# Side-chain changes in a minibinder against a DUF2203 family protein

The binder covers a largely helical surface of a DUF2203 family protein from Chloroflexota, along with adjoining strands and loops, where nonpolar side chains lie among charged ones. All structures and binding effects described here come from computation rather than experiment.

Target sequence: MMESDQFTLDEANALVPWLAETFRKLELVRQEYVTLQERISDLAKRSGSDDETAQLAASAELLARQIEEAVEDILDRGIIVRDVAIGLVDFPSQREGREVYLCWIGGEERIDFWHETNRGFSHRERL

Starting binder, 86 residues: MNILFIRLYREVRRIRRRLRSNLKGVIKAALRIAFVLAFLFGDPDLTYYAARLQAALDDDDSDDEEKIEALERLFEYLEEYVERRI

Backbone model:
Amino acid sequence: MMESDQFTLDEANALVPWLAETFRKLELVRQEYVTLQERISDLAKRSGSDDETAQLAASAELLARQIEEAVEDILDRGIIVRDVAIGLVDFPSQREGREVYLCWIGGEERIDFWHETNRGFSHRERL
Amino acid sequence: MNILFIRLYREVRRIRRRLRSNLKGVIKAALRIAFVLAFLFGDPDLTYYAARLQAALDDDDSDDEEKIEALERLFEYLEEYVERRI
């Protein structure tokens, strides 16, 4: 079953720079998206031009697509997403012959923690 | 209501129709949409429902009814969210 595909520690660590960059970009795109939505809302209150509102909406759609693609890329690699805003993910892995999760959160330089598949971030243990 | 939210919500409704024929595919698509929406709107309840659904998918011991229940909680939350915003 493809769900038994797992990462070694080295494979997961090789993805950390990519994850860090992905989450950094996601936060920047989210901020720009929110700014555009505020501008669209302001125009709607003033009965602004339908053309201008449509152009801003198209720009917001491009930003939303970047977010959708980034989340899809993470999920398609078999990485478990727990919370995008803080960059919390788990990697399915093996430890002493059983499935565990390698745990990473945005800001960490590398993967140093793991937890059982029925536990979460607050119960993670150092490798 | 935000155009992106409405379009992604409509996608959720469309994939929901295939629940009985492709449960894992529906769950994965719903998770993608839920995480995107939770991130964009900063909604901790949506994050919670997505996390519950992911946990049900990860649990080899959970049966299909447990997975379907978690998925229906997420769908119900999204429907209530849309109804409040109309």

Each design modifies the working design, the best so far, and is compared with it. Residues belong to the binder unless assigned to the target.

## Helices 2 and 3 against the target surface

Per the model, R32V with F35L probably enhances recognition of the target. On helix 2, R32 touches only target E72, whereas valine also reaches target E68 and V71. L35 keeps the phenylalanine's contact with target V81 and adds target V71. The smaller aliphatic pair may seat the helix better, although D58 loses its salt bridge to target R82. Both changes enter the working design.

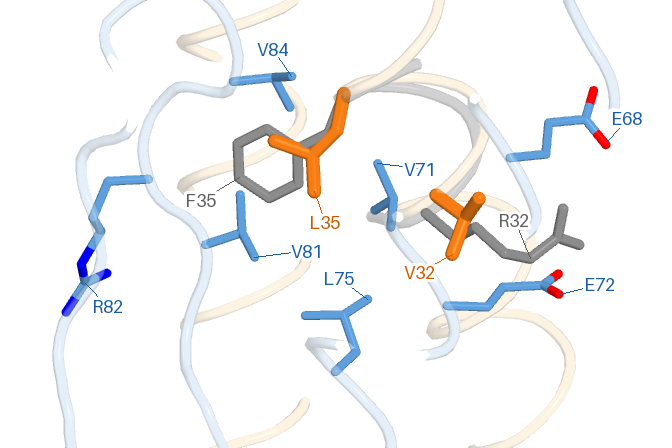
R32V and F35L near target E68, V71, E72 and V81, with old side chains gray, new ones orange and target residues blue. Only one of the repeated predictions is pictured each time, with dashes for its possible hydrogen bonds; some don't hold up in repeat predictions, and the text doesn't count them.

For K24L, V36L, L40N and D58S together, the prediction is much poorer binding. The variant cannot be placed reliably, so its contacts are unknown. In the working design, V36 and L40 both rest on target I67, and extra bulk or a polar amide may disturb that packing.

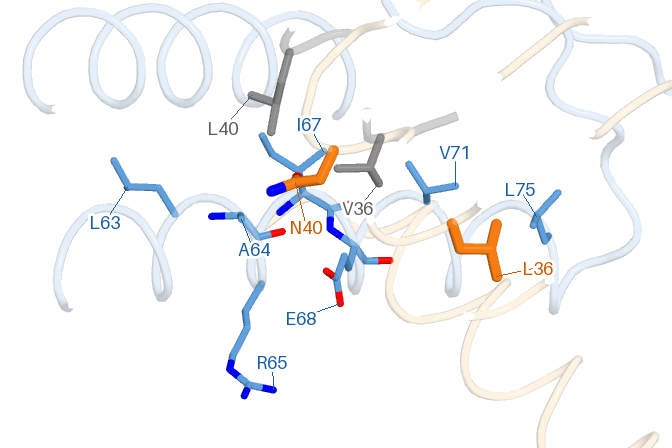
L40N and V36L, superimposed on the earlier pose, near target A64, I67 and E68.

L40S with L57A is expected to make the binder less sticky toward the target. L40 lies against target R30, Y33 and I67, but serine only grazes the last of these. Position 57 has no persistent contact in either form, which suggests that lost nonpolar packing at 40 is responsible.

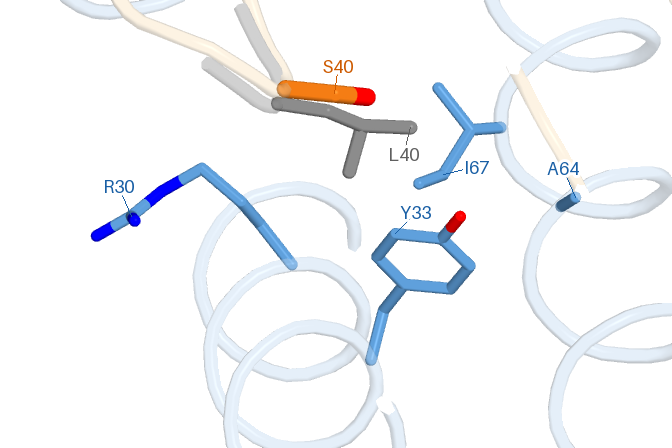
L40S beside target R30, Y33 and I67.

The L40I, F41P, L57A and D58E mutant looks about level with the working design in the model. I40 holds target Y33 and I67 but not R30, and P41 gives up a marginal contact with target Y33. On helix 3, the longer E58 reaches target I80 and pairs with target R82. Gains and losses may cancel, and nothing is adopted.

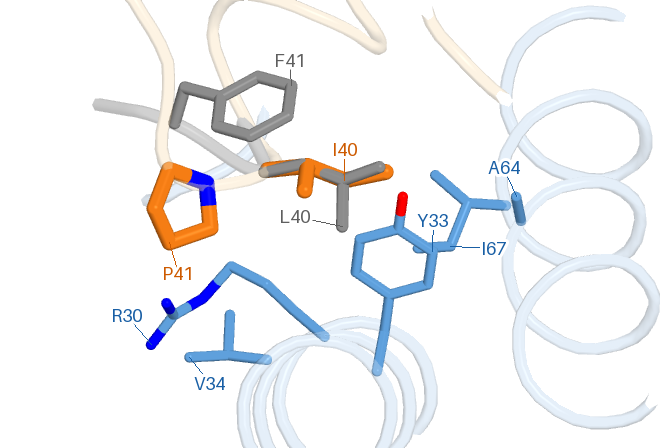
L40I and F41P beside target R30, Y33 and I67.

According to the model, V32K with F39Y probably impairs recognition. K32 forms a salt bridge with target E72 but leaves target E68 and V71. Y39 stays in the phenylalanine's pocket of target L26, R30, I67, V84 and A85, adding hydrogen bonds to target L26 and E27. These polar bonds may not repay the cost of shedding water.

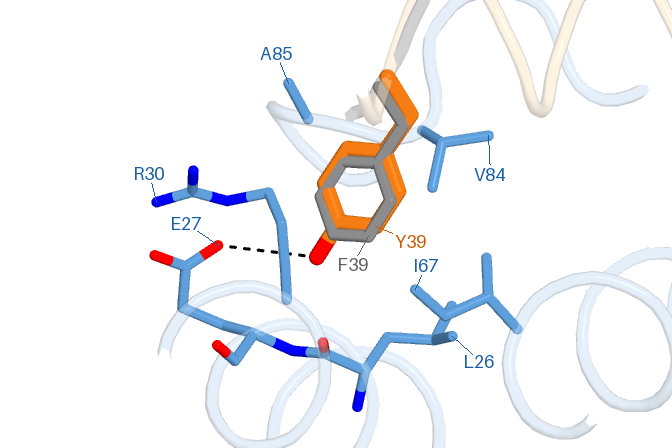
F39Y among target L26, E27, R30, I67 and V84.

The computed result for L40Y with L57G is much weaker binding. Of the leucine's partners, tyrosine retains only target Y33, suggesting that its ring fits poorly. Position 57 still has no stable contact, but glycine could destabilize helix 3.

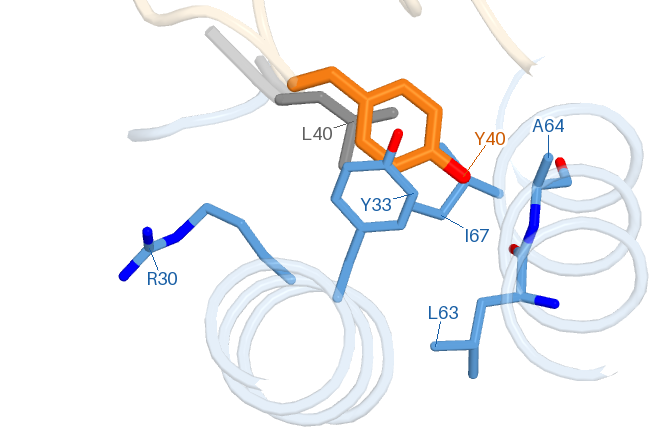
L40Y near target R30, Y33 and I67.

## The interface rim and outlying positions

Together, I3P, L4M, K28R and F75L probably improve recognition, per the model. On helix 2, R28 preserves the lysine's salt bridge to target D76, lies against target L75 and hydrogen-bonds to the backbone of target E72, as its broad guanidinium group allows. The other changed residues make no lasting contact. Elsewhere, Q54 bonds to the backbone of target V81, and D58 regains target R82. All four changes are kept, though their contributions cannot be separated.

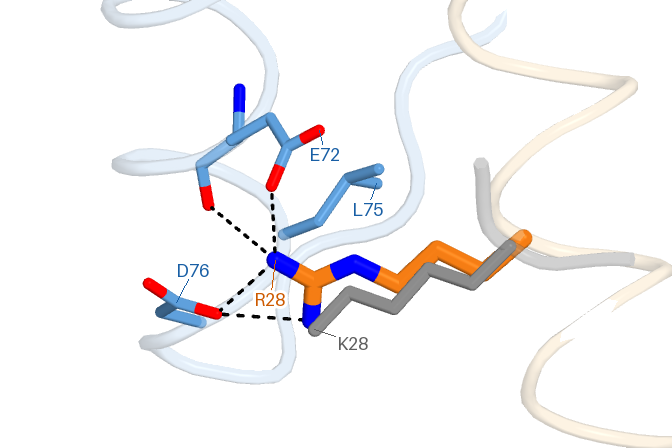
K28R beside target E72, L75 and D76.

For M1S with Y81F, the prediction is improved binding. Neither the N-terminal residue nor position 81 on helix 4 engages the target before or after, and F41 loses contact with target Y33. The contacts do not explain the gain. Both changes join the working design.

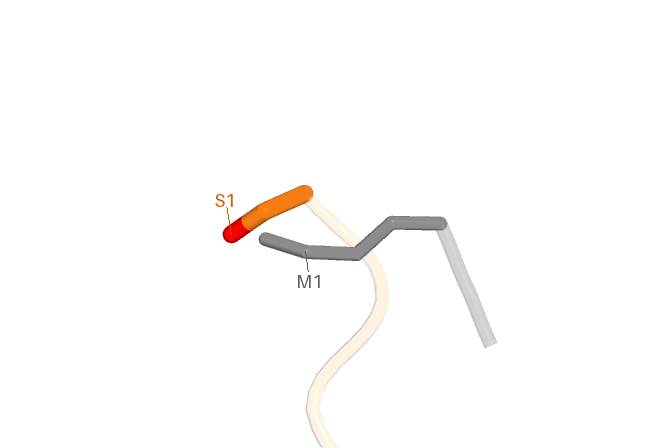
M1S, with the old binder superimposed on the new pose and no target residue close enough to draw.

S21R, P44K and D61G leave the modelled binder about as sticky as before. These positions, on helix 1, helix 3 and a loop, have no regular target partner in either form, so the added positive charge apparently finds nothing to pair with. The working design stands.

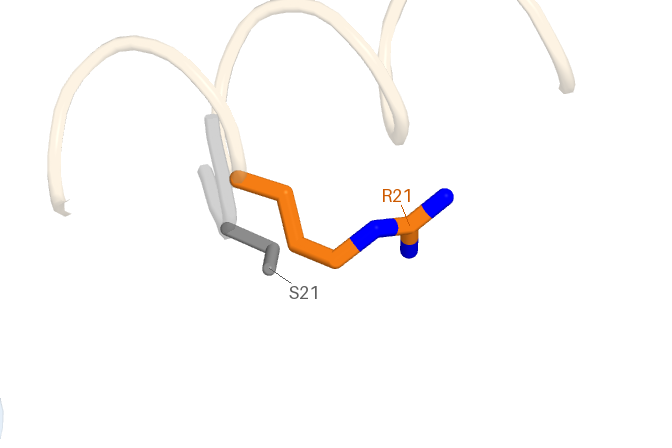
S21R, with no target residue within drawing range.

The D45P and D61G mutant looks essentially neutral in the prediction. Neither position, on helix 3 and the following loop, holds the target before or after. P3 gains target A57 and M4 gains target Y33 and E61, while L40 loses target R30. The pair is not carried forward.

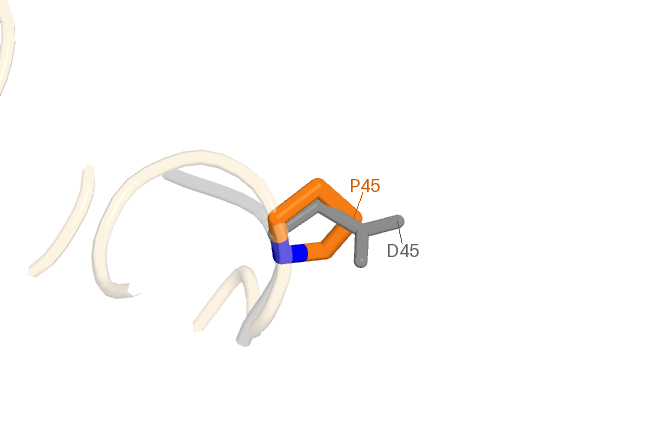
D45P, with no target residue near enough to show.

## The strand-facing side and the binder scaffold

Per the model, the combination of K24I, L35E and Q54H probably impairs recognition severely. L35 rests on target V81, whereas glutamate only skims target residues 81 to 84. H54 keeps the backbone hydrogen bond to target V81, and I24 loses only a glancing contact. A charge in a nonpolar site is a plausible cause, although R28 also loses its bonds to target E72.

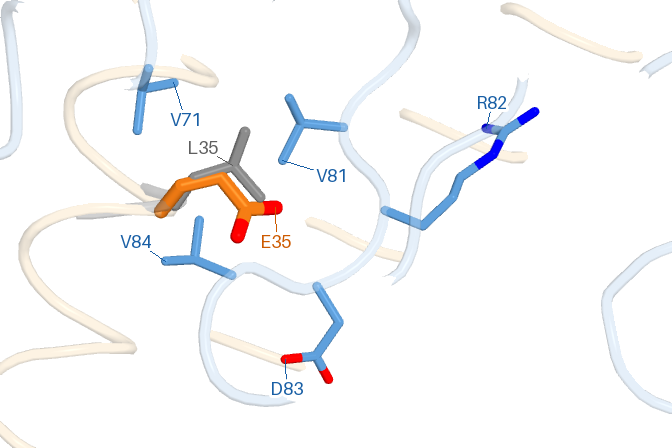
L35E near target V71, V81, R82, D83 and V84.

The computed outcome of binder changes D61G, E72Q and E83A is stronger binding. None of these loop and helix 4 positions contacts the target consistently, before or after. On helix 1, P3 now meets target A57, and M4 meets target Y33 and A64. Removing negative charge may suit this acid-rich surface, but the cause is uncertain, since D61G and similar helix 1 contacts also occur without benefit. All three changes are retained.

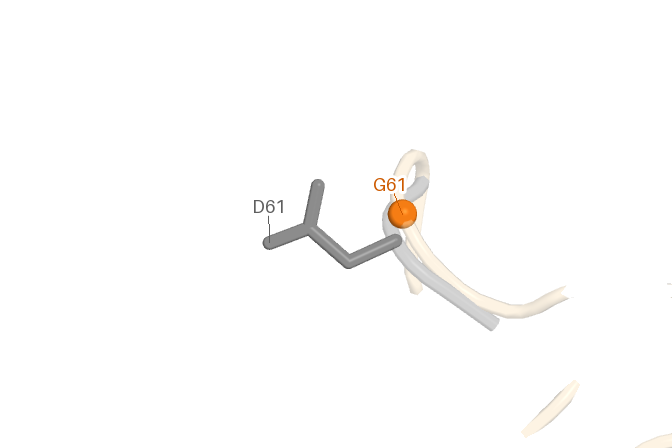
D61G, with no target residue close enough to appear.

## The helix 2 face and its neighbours

V32I, L40M, Q54R and D58E are predicted to render the binder far less sticky. I32 trades target E68 for L75, and M40 trades target R30 for A64. R54 loses the bond to the backbone of target V81 and brings a positive charge near target R82. E58 keeps the salt bridge but not the hydrogen bond to target Y101. Repulsion and altered packing may both contribute.

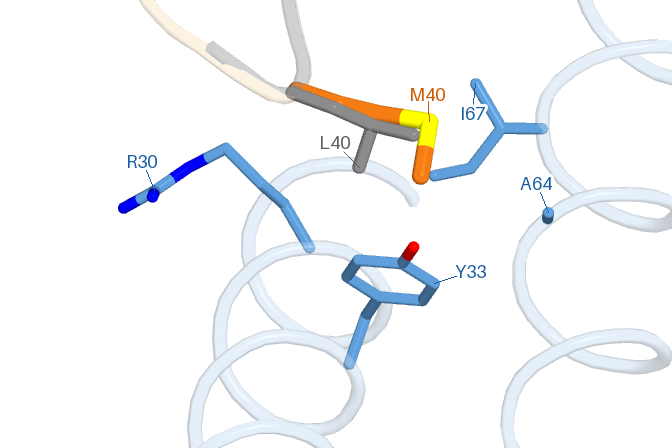
L40M among target R30, Y33, A64 and I67.

The K24M, V32R, L40F and D58E mutant looks like a large step backward in the model. Position 24 stays out of contact, and R32 loses target E68. F40 and E58 keep their predecessors' partners and add target A64 and I80, respectively. However, P3 and M4 lose their packing, perhaps because bulkier helix 2 residues displace helix 1.

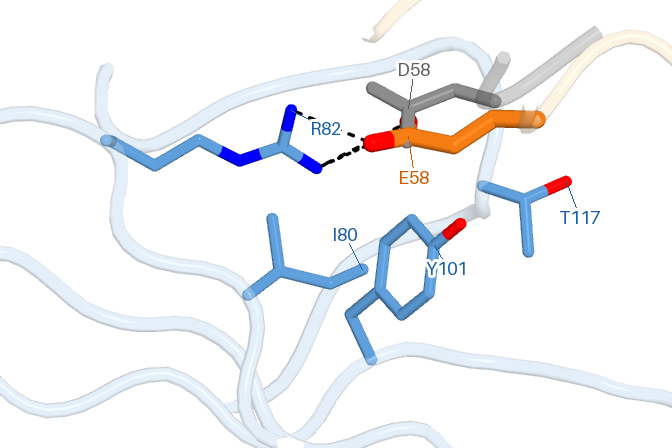
D58E beside target I80, R82 and Y101.

In the model, L35N with L40V probably weakens recognition greatly. N35 touches target V84 instead of V81, and V40 retains only target Y33. Q54 also loses its backbone hydrogen bond. A polar amide and a shortened side chain likely cover this nonpolar surface less well than the leucines.

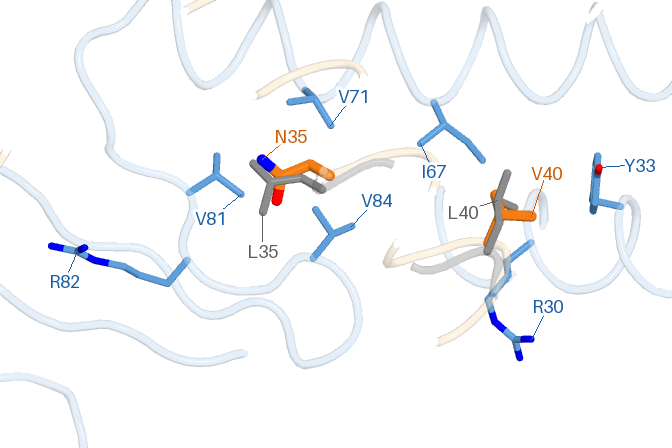
L40V and L35N near target Y33, I67, V81 and V84.

For R28Y, V32H and V36E, the prediction is much poorer binding. No dependable pose emerges, so any explanation is tentative. Tyrosine cannot replace the salt bridge from R28 to target D76, and histidine adds polar bulk at 32. Glutamate would place an acid where V36 meets target I67 and the acidic E68.

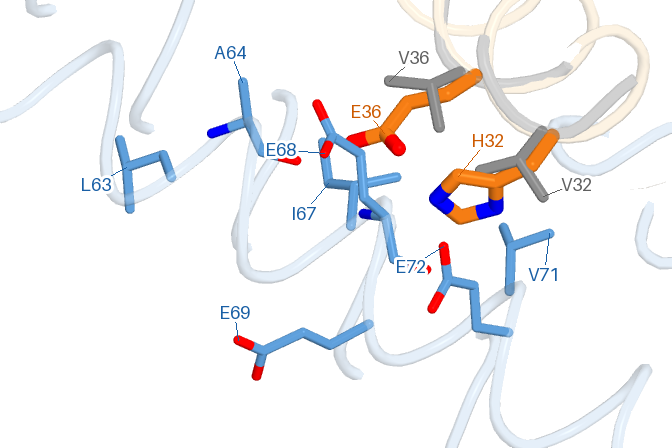
V32H and V36E, superimposed on the earlier pose, near target I67, E68, V71 and E72.

L8I, K24Y, V32Y and V36L are expected to make the binder far less sticky. Y32 exchanges target E68 for V71 and hydrogen-bonds to target E72, while L36 adds target V71. I8 loses a faint contact with target E68, and position 24 remains unengaged. P3 and M4 again lose their packing, suggesting that extra bulk on helix 2 carries a cost elsewhere.

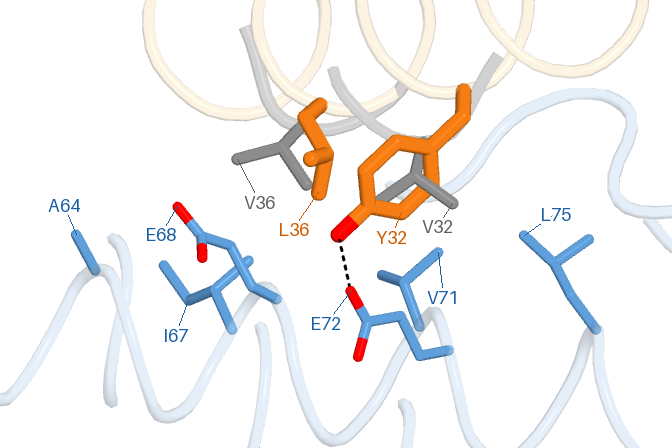
V32Y and V36L near target I67, E68, V71 and E72.

## The interface as a whole

The best design carries M1S, I3P, L4M, K28R, R32V, F35L, D61G, E72Q, F75L, Y81F and E83A. It is predicted to bind far better than the starting binder, with a confidently modelled interface.

Final sequence: SNPMFIRLYREVRRIRRRLRSNLKGVIRAALVIALVLAFLFGDPDLTYYAARLQAALDDDGSDDEEKIEALQRLLEYLEEFVARRI

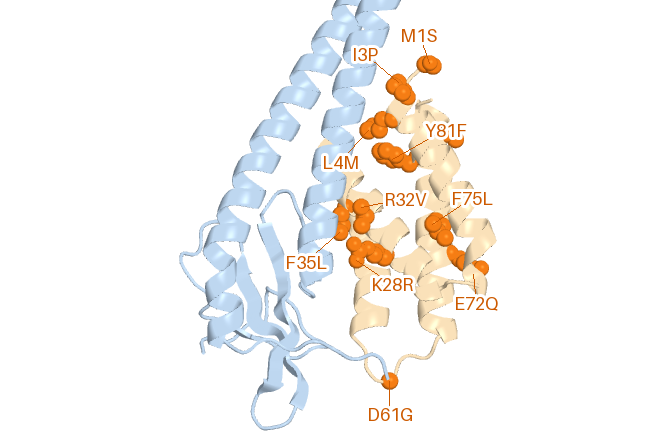
The final complex, with the target pale blue, the binder pale orange and side chains that differ from the start as orange spheres.

The predictions favor a nonpolar helix 2 face of closely matched size: valines at 32 and 36 against target I67, E68 and E72, leucine at 35 on target V81, and phenylalanine at 39 in the pocket around target L26 and V84. At 40 they favor leucine against target R30, Y33 and I67, with isoleucine tolerated in one combination.

Around this core, the favored arrangement pairs R28 with target D76, Q54 with the backbone of target V81, and D58 with target R82 and Y101. Helix 1 adds packing through P3 and M4, and salt bridges from R7 to target E61 and E68.

The predictions disfavor designs with larger residues at 32 or 36, polar residues at 35 or 39, or small, polar or aromatic residues at 40, even when new contacts appear. Because every design combines several changes, these preferences for individual positions remain inferences.